# Designing a minibinder for an exposed strand and a methionine-rich rim

The site addressed here poses two chemical problems at once. One part is a strand of alternating oily and small residues whose backbone is free to pair with a partner strand. The other is a set of loops rich in methionine, flexible and nonpolar, with exposed backbone groups between the side chains. A binder has to cover greasy surface without leaving polar groups unsatisfied.

The target is a PEP-CTERM sorting domain-containing protein from Phycisphaerales, and the binder is a minibinder of 76 residues. The structures and binding effects described here are all computed predictions; none has been measured.

Target sequence: MNTFQTASCATLALGVSAGTASAQTWPQVDGPMEHVMISFDGTAVTSHADFASPPEMKNYGESYTPPADVLDGKFYSSQFGFLADGFISLDAGTAIWIEMTSATPGLEVYEGGMRMMRDMHTYAPIFGTDGSDTTWKWNGMMHHPWFAATNPGNYSADFNIYIGDEITGAALSGYVPSTVTLEWVTVPAPTSASILGLGGLVGMRRRRH

Starting binder sequence: GKIFYSNMKFKDGDDDIYFLASYYDDDDGDNRLVIVLAVNNGDNYDEFEYEFDVPPDVDEDLFLAIVSFLYLLLVD

A model of the two together, with the target as the first chain:
């Protein structure tokens, strides 16, 4: 705990880590947080995501410490997060659930958490990735999933945010859900147009090694 | 049981600061309050989590009073 506290000049969580952290590689946290703000008035869920441009999914060409190795060699971003908008009070036996109702083929989603606690995330497939449920129970805390794709392109996904049974996730009557659409673009390496040319060379270098 | 969530967001210079609170009854009859203080200053982000056992039957007004008090203790 002291290390986290002493690291706080830049980050309180950091200090960590004296020595041991140098052996591990965790996914990059790049770009500002962009929140899907979720509110609930007792009957209706409201949500919005006010991003000026789609977050960039970036491929860093890195291999990561398990379980984050699900992101190896992929374009990914954790910029979007789910966040309560003010105060939420839920009826007993209910929870807020989020369902990804559609997505560009090839979009993958892995469970995150608080954004910088990436070494404590599960990286479990969610929202339909690897056959996981398309619904996901939100616990009301800030949560930044890892959105990823193997292939470059533009990605979007639609989400339905609804009140469901706290155990089963079955949508409950008498509440009004909300929908939101999120978007991403992959970043080719643009200094990497040179680097895409060099990407061929890097592949050749791998063969030389 | 009752479930409350709260997010108080504010800026301190260029930093975004989030004071997050979650209250719920567990099935064992214990009530938990979880507070997360998160600070985001561009490329850096810190998180601190605090858990409290609280009396049962916290209503909305008491929840908000507790959260406001803890905000003053933990943020200032």
């Amino acid at each position: 705990m002291n290390t986290f506290q002493t690291a706080s000049c830049a980050t309180l969580a950091l200090g960590v880590s004296a020595g041991t952290a140098s052996a591990q590689t965790w996914p990059q946290v790049d770009g500002p947080m962009e929140h899907v703000m979720i509110s609930f008035d007792g009957t209706a869920v409201t949500s919005h995501a006010d991003f000026a441009s789609p977050p960039e999914m970036k491929n860093y060409g890195e291999s990561y410490t398990p379980p984050a190795d699900v992101l190896d060699g992929k374009f990914y971003s954790s910029q979007f997060g789910f966040l309560a908008d003010g105060f939420i009070s839920l009826d007993a036996g209910t929870a807020i659930w989020i369902e990804m109702t559609s997505a560009t083929p090839g979009l993958e989603v892995y469970e995150g958490g608080m954004r910088m606690m990436r070494d404590m995330h599960t990286y479990a497939p969610i929202f339909g990735t690897d056959g996981s449920d398309t619904t996901w129970k939100w616990n009301g805390m800030m949560h930044h999933p890892w959105f990823a794709a193997t292939n470059p392109g533009n990605y979007s996904a639609d989400f339905n945010i609804y009140i469901g049974d706290e155990i089963t996730g079955a949508a409950l009557s008498g509440y009004v859900p909300s929908t939101v659409t999120l978007e991403w673009v992959t970043v080719p390496a643009p200094t990497s147009a040179s680097i895409l040319g060099l990407g061929g060379l890097v592949g050749m270098r791998r063969r030389r090694h | 049981g009752k479930i409350f969530y709260s997010n108080m967001k504010f800026k301190d210079g260029d930093d975004d600061i989030y004071f997050l609170a979650s209250y719920y009854d567990d099935d064992d009859g214990d009530n938990r309050l979880v507070i997360v203080l998160a600070v985001n200053n561009g490329d850096n982000y810190d998180e601190f989590e605090y858990e409290f056992d609280v009396p049962p039957d916290v209503d909305e007004d008491l929840f908000l009073a507790i959260v406001s008090f803890l905000y003053l203790l933990l943020v200032d």

In the starting model, binder strand 1 lies along the target strand. Ile3, Tyr5 and Asn7 pair through their backbones with target Leu90, Ile88 and Gly86. Binder Phe4 and the helix residues Glu60, Phe63 and Leu64 cover target Phe87. Strands 2 to 4 face the target methionines, chiefly through Tyr18, Leu20, Val36, Tyr45 and Glu47. Each candidate below is compared with the parent sequence, meaning the best design up to that point.

## Aspartate 46 to asparagine and phenylalanine 63 to leucine

Binder Asp46, on strand 4, has no lasting contact with the target. Phe63, on the helix, rests against target Phe87. The candidate is inferior by the score, and the parent sequence stays unchanged. The model gives no reliable placement for either new residue, so no new contacts can be described. Leucine lacks the aromatic ring that phenylalanine offers to Phe87, which may contribute to the loss.

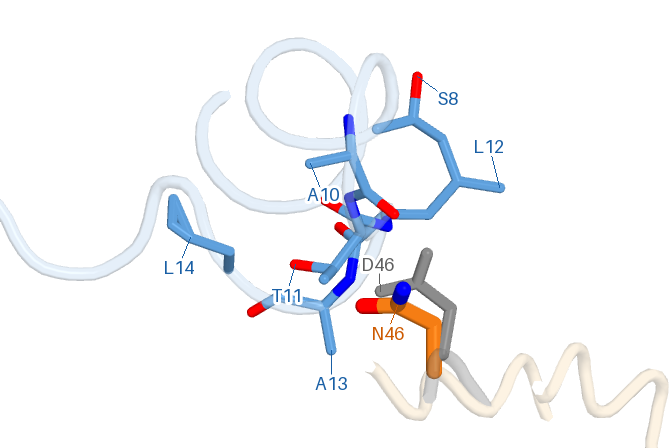
Aspartate 46 to asparagine, with the old side chain gray, the new one orange and target residues including Ala10, Leu12 and Leu14 blue; the variant is laid onto the earlier design's pose. The close-ups each come from a single predicted structure, whose polar contacts are dashed; the discussion ignores those that don't recur across predictions.

## Serine 22 to lysine and phenylalanine 48 to serine

Binder Ser22, on strand 2, makes only slight contact with target Asn139 and Met141. Phe48, on strand 4, has no stable target contact. Together the substitutions are predicted to stabilize the complex, and both are carried into the parent sequence. The Lys22 side chain now hydrogen-bonds to the backbone of target Asn139, while Ser48 still touches nothing on the target. Lysine's longer reach probably helps, though the share owed to position 48 is unknown.

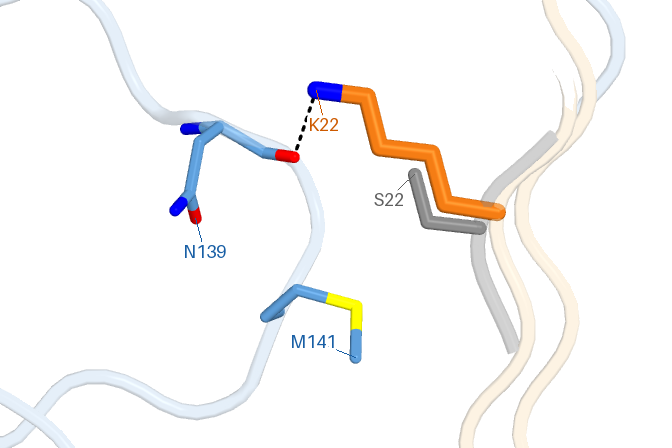
Serine 22 to lysine, shown with target Asn139 and Met141.

## Tyrosine 5 to leucine and serine 6 to leucine

Both positions are on strand 1. Binder Tyr5 pairs through its backbone with target Ile88 and covers Ile88, Leu90, Asn139 and Gly140, whereas Ser6 only grazes Gly86 and Phe87. This pair brings a predicted gain, and both leucines join the parent sequence. Leu5 keeps the backbone pairing and its contact with Ile88 and Gly140, giving up Leu90 and Asn139. Leu6 now lies against target Phe87. The added nonpolar contact there is a plausible source of the gain, but the two effects are not separated.

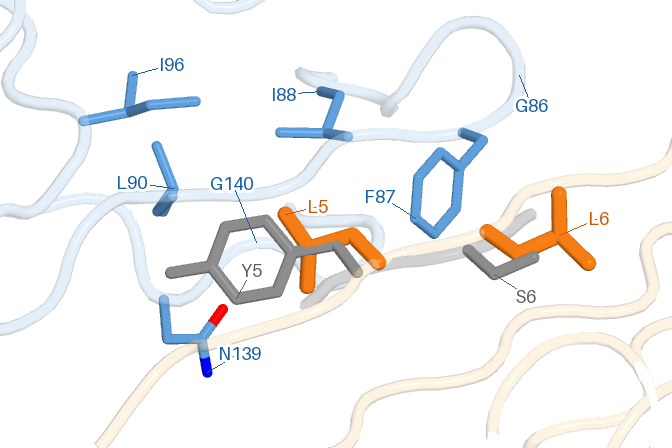
Tyrosine 5 to leucine and serine 6 to leucine, shown with target residues including Phe87, Ile88 and Gly140.

## Leucine 5 to asparagine and leucine 6 to tryptophan

The same two strand 1 positions change again. In the parent sequence, Leu5 pairs with and covers target Ile88, also touching Gly140, and Leu6 covers target Phe87. The candidate is computed to be strongly unfavorable and is set aside. Neither Asn5 nor Trp6 has a trustworthy modelled position. A likely factor is that asparagine puts a polar group where leucine met nonpolar Ile88.

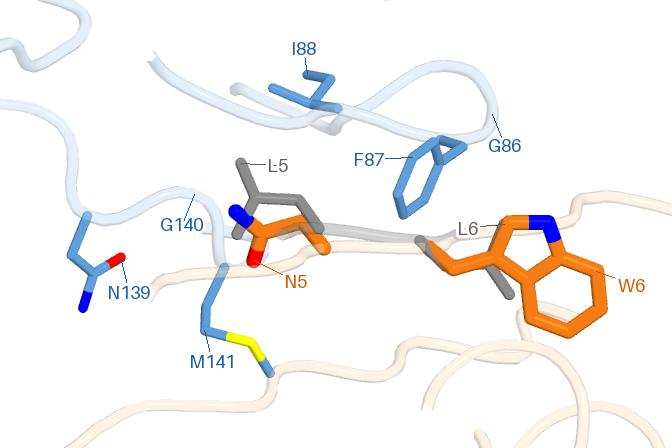
Leucine 5 to asparagine and leucine 6 to tryptophan, shown with target residues including Phe87, Ile88 and Met141.

## Asparagine 7 to phenylalanine and isoleucine 17 to glutamine

Binder Asn7, on strand 1, covers target Leu83 and Ala84, hydrogen-bonds through its side chain to the Ala84 backbone, and pairs by backbone with Gly86. Ile17, on strand 2, has no steady target contact. The candidate is predicted to destabilize the complex, so the parent sequence stands. Phe7 keeps the backbone pairing and adds contact with target Met37, but it cannot replace the side-chain hydrogen bond to Ala84. Elsewhere, binder Glu47 gains contacts around target Arg115 and Met116, while Lys2 loses its salt bridge with target Asp91 and Tyr45 leaves Met116. The lost polar contacts may outweigh the added nonpolar one.

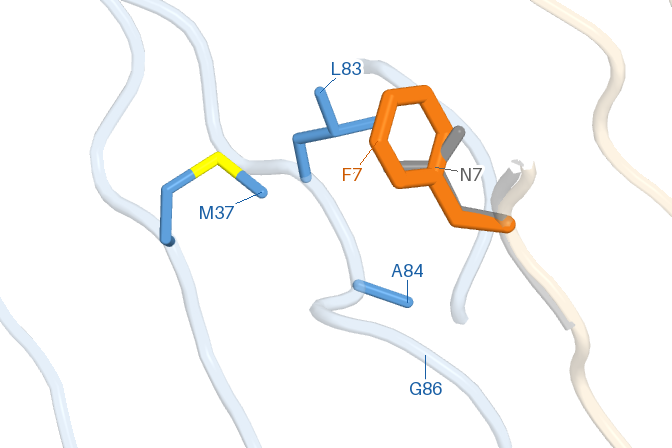
Asparagine 7 to phenylalanine, shown with target Met37, Leu83, Ala84 and Gly86.

## Isoleucine 3 to tryptophan and tyrosine 18 to leucine

Binder Ile3, on strand 1, pairs with and covers target Leu90. Tyr18, on strand 2, covers target Met33, His35, Leu83 and Met142. A large predicted loss follows, and neither substitution is kept. Both new residues lack a dependable pose. Leucine is smaller than tyrosine and has no aromatic ring, so weaker cover at position 18 is one possible cause; tryptophan's bulk at position 3 is another.

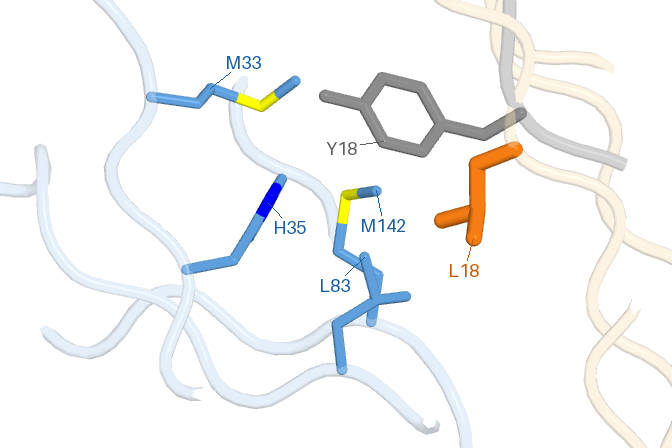
Tyrosine 18 to leucine, laid onto the earlier design's pose, with target Met33, His35, Leu83 and Met142.

## Lysine 2 to isoleucine and leucine 5 to serine

Binder Lys2, in the loop before strand 1, hydrogen-bonds to target Ser89 and forms a salt bridge with Asp91. Leu5 pairs with and covers target Ile88 and also touches Gly140. By the score this candidate is far inferior, and the parent sequence is retained. The model cannot place Ile2 or Ser5 with confidence. Isoleucine carries no charge to answer Asp91, and serine offers little nonpolar surface to Ile88; either could contribute.

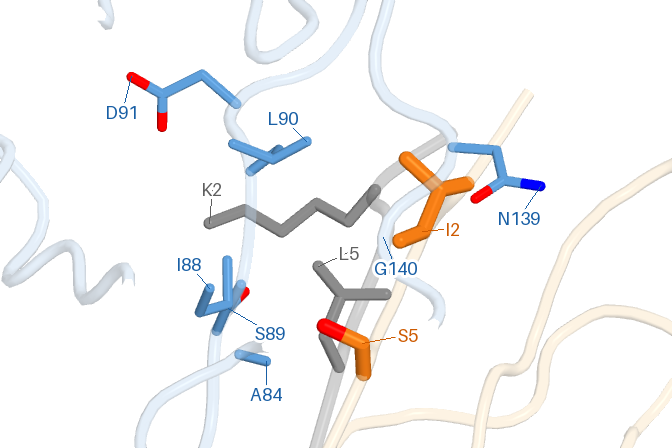
Lysine 2 to isoleucine and leucine 5 to serine, shown with target residues including Ile88, Ser89 and Asp91.

## Isoleucine 3 to phenylalanine and isoleucine 17 to valine

Binder Ile3 is again the strand 1 residue paired with target Leu90, and Ile17 is again without a lasting contact. The pair is computed to be unfavorable and goes no further. Phe3 preserves both the backbone pairing and the cover over Leu90, and Val17 still makes no steady contact. The visible change is at neighboring Lys2, whose salt bridge with target Asp91 disappears. Losing that charge pairing may account for part of the deficit.

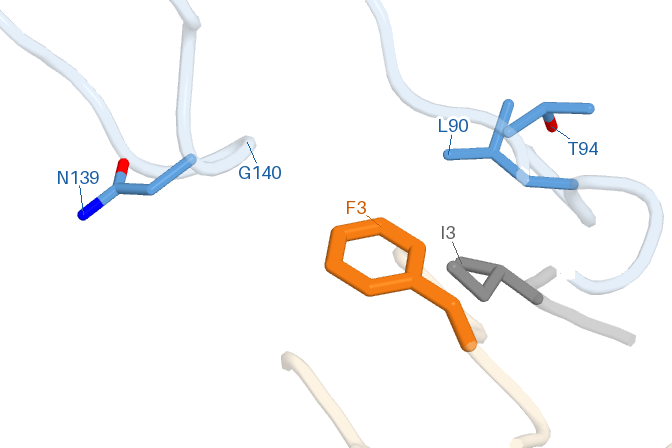
Isoleucine 3 to phenylalanine, shown with target Leu90, Thr94, Asn139 and Gly140.

## Aspartate 12 to tyrosine and leucine 37 to tryptophan

Neither Asp12, on strand 1, nor Leu37, on strand 3, has a steady contact with the target. The candidate shows a predicted loss, leaving the parent sequence in place. Tyr12 and Trp37 make no steady contacts either, so the interface does not explain the result.

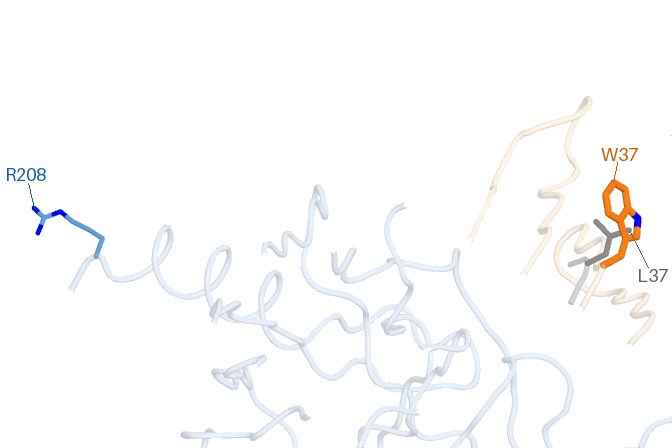
Leucine 37 to tryptophan, shown with target Arg208.

## Valine 34 to isoleucine and asparagine 41 to threonine

Binder Val34 and Asn41 both belong to strand 3, and neither holds on to the target. The score is essentially unchanged, and the parent sequence is kept. Ile34 and Thr41 are equally without steady contacts, which fits a neutral result.

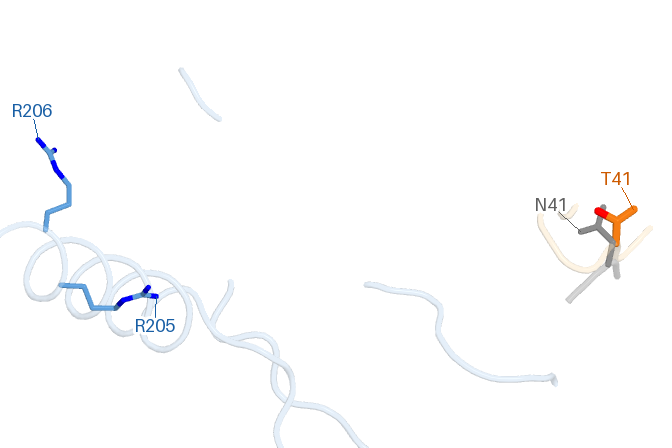
Asparagine 41 to threonine, shown with target Arg205 and Arg206.

## Phenylalanine 4 to tryptophan and asparagine 44 to leucine

Binder Phe4, on strand 1, covers target Phe87 and Ser89. Asn44, on strand 4, has no steady contact. This candidate is inferior by the score and is not adopted. Trp4 keeps both contacts and adds a hydrogen bond to Ser89, while Leu44 remains without a lasting contact. Once more the Lys2 salt bridge with target Asp91 is lost, which may offset the new hydrogen bond.

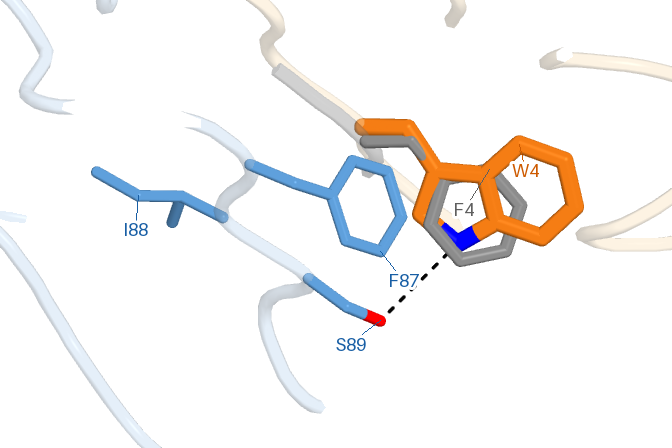
Phenylalanine 4 to tryptophan, shown with target Phe87, Ile88 and Ser89.

## Glycine 1 to leucine and leucine 6 to isoleucine

Binder Gly1, in the opening loop, has a marginal contact with target Ala92. Leu6, on strand 1, covers target Phe87. The two substitutions are predicted to destabilize the complex, and the parent sequence remains. Yet Leu1 still only brushes Ala92, and Ile6 still covers Phe87. These contacts offer no explanation for the loss.

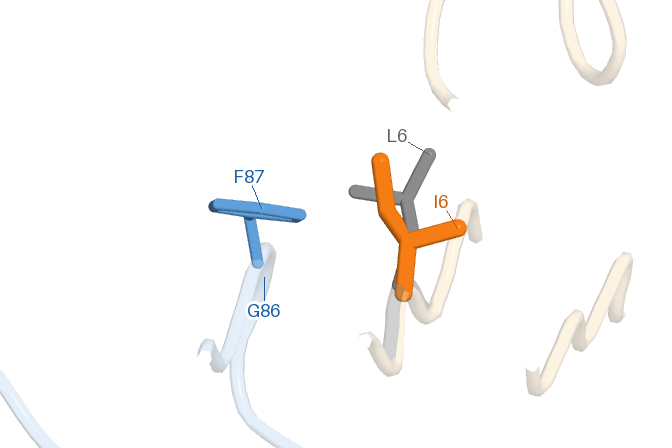
Leucine 6 to isoleucine, shown with target Gly86 and Phe87.

## Leucine 6 to lysine and leucine 20 to lysine

Binder Leu6 covers target Phe87, and Leu20, on strand 2, covers target Met141 and Met142. The double substitution is computed to be heavily unfavorable and is dropped. No reliable pose emerges for either lysine. Placing positive charges against these nonpolar side chains is a probable cause.

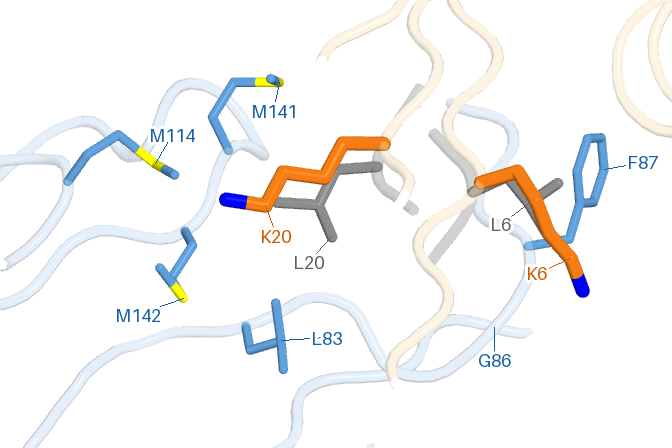
Leucine 6 to lysine and leucine 20 to lysine, shown with target residues including Phe87, Met141 and Met142.

## Leucine 20 to asparagine and asparagine 40 to proline

Binder Leu20 is the same strand 2 residue over target Met141 and Met142. Asn40, on strand 3, rests against target Met33. Here the predicted gain is large, and both substitutions enter the parent sequence. Asn20 keeps its contact with Met141 and hydrogen-bonds through its side chain to the Met142 backbone, whereas Pro40 has no steady contact. Nearby, binder Asn44 reaches target Met116, Glu47 gains hydrogen bonds to the backbones of Arg115 and Met116, and Tyr45 gives up Met116. The new hydrogen bonds plausibly help, but the contribution of proline cannot be isolated.

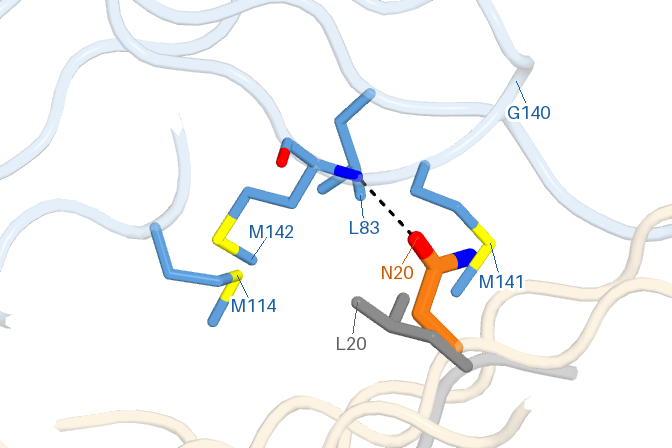
Leucine 20 to asparagine, shown with target residues including Met114, Met141 and Met142.

## Methionine 8 to lysine and tyrosine 45 to glutamate

Binder Met8, on strand 1, has no steady contact, while Tyr45, on strand 4, covers target Met33. The candidate is markedly inferior by the score and is rejected. Lys8 still makes no steady contact, and Glu45 moves to target Met116. Pro40 now meets Met33, but Tyr18 leaves it, and Glu47 loses its hydrogen bond to the Met117 backbone. Exchanging an aromatic ring for a negative charge beside methionine is a likely contributor.

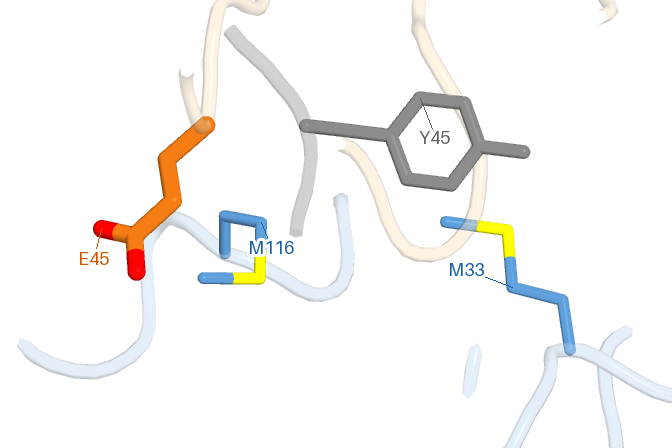
Tyrosine 45 to glutamate, shown with target Met33 and Met116.

## Aspartate 43 to serine and glutamate 49 to methionine

Binder Asp43 sits in a loop away from the target, and Glu49, on strand 4, has only a fleeting contact with target Met117. The computed effect is negligible, and the parent sequence is unchanged. Ser43 remains free of the target and Met49 meets Met117 no more firmly than before. Such peripheral positions would be expected to matter little.

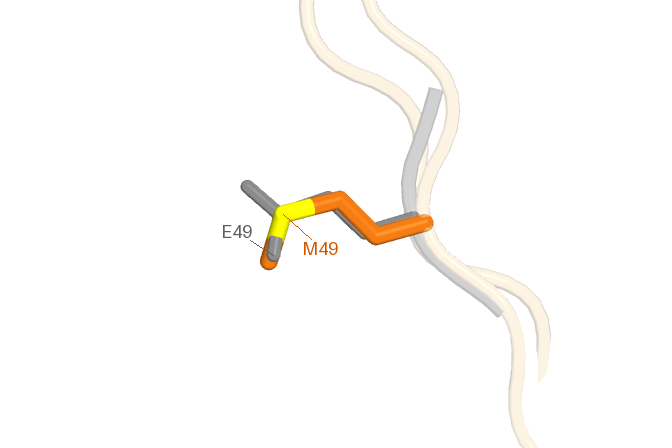
Glutamate 49 to methionine, with no target residue close enough to be drawn.

## Asparagine 7 to arginine and asparagine 20 to serine

Binder Asn7 covers target Leu83 and Ala84 and hydrogen-bonds to Ala84 and Gly86. Asn20 touches target Met141 and hydrogen-bonds to the Met142 backbone. The pair is predicted to destabilize the complex severely, and the parent sequence holds. Arg7 retains the contacts of asparagine and even adds a salt bridge with target Asp85. Ser20, by contrast, only skims Leu83 and Met141 and loses the hydrogen bond to Met142. Serine's shorter side chain may therefore be the weaker element, though the pair does not prove it.

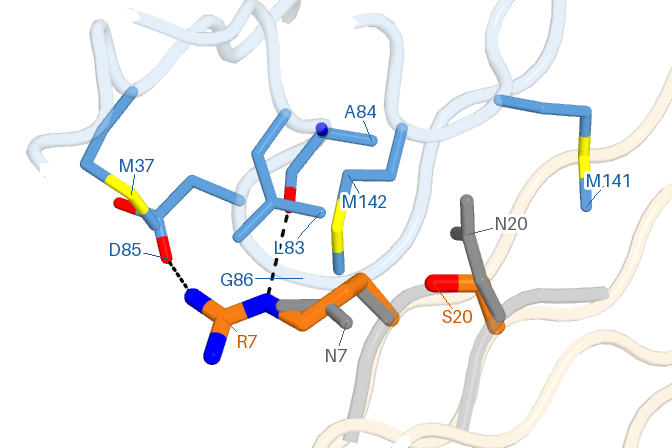
Asparagine 7 to arginine and asparagine 20 to serine, shown with target residues including Ala84, Asp85, Met141 and Met142.

## The final design

The best design is the parent sequence carrying lysine 22, serine 48, leucine 5, leucine 6, asparagine 20 and proline 40. It is far superior to the starting design by the score, and its interface is modelled with confidence.

Final binder sequence: GKIFLLNMKFKDGDDDIYFNAKYYDDDDGDNRLVIVLAVPNGDNYDESEYEFDVPPDVDEDLFLAIVSFLYLLLVD

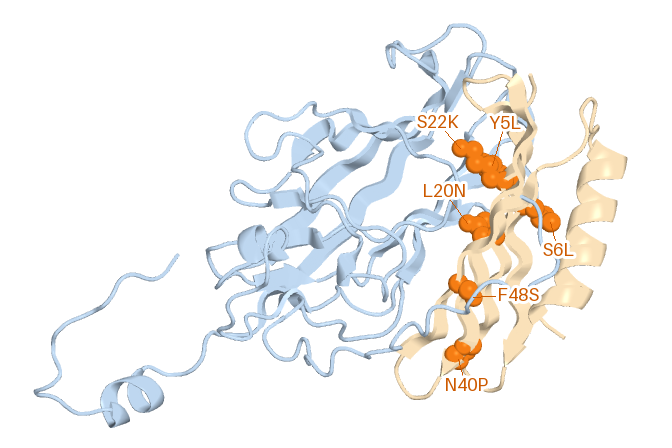
The whole final complex, with the target pale blue, the binder pale orange and the side chains that differ from the start as orange spheres.

## What this target wants from a binder

The predictions favor a first strand that pairs with the target strand and presents nonpolar side chains to it. Isoleucine at 3 and leucine at 5 and 6 suit target Leu90, Ile88 and Phe87; every tested replacement of these residues in the final design scores worse, even where the contacts survive. Phenylalanine at 4 also appears worth keeping, as does phenylalanine 63 on the helix. At 7, asparagine combines backbone pairing with a side-chain hydrogen bond, and neither a larger aromatic nor a charged residue improves on it. Lysine at 2 is favored for its charge opposite target Asp91.

Around the methionines, the predictions favor tyrosine at 18 and 45 for nonpolar cover, and side chains at 20, 22 and 47 that hydrogen-bond to exposed target backbone. Position 20 is selective: asparagine fares well, while lysine and serine appear in strongly unfavorable pairs. What to avoid, then, is charge against the nonpolar patches, polar residues at 5, and substitutions that cost the Lys2 salt bridge.

These lessons stay provisional, because every candidate changes two residues at once and some losses have no visible cause in the contacts.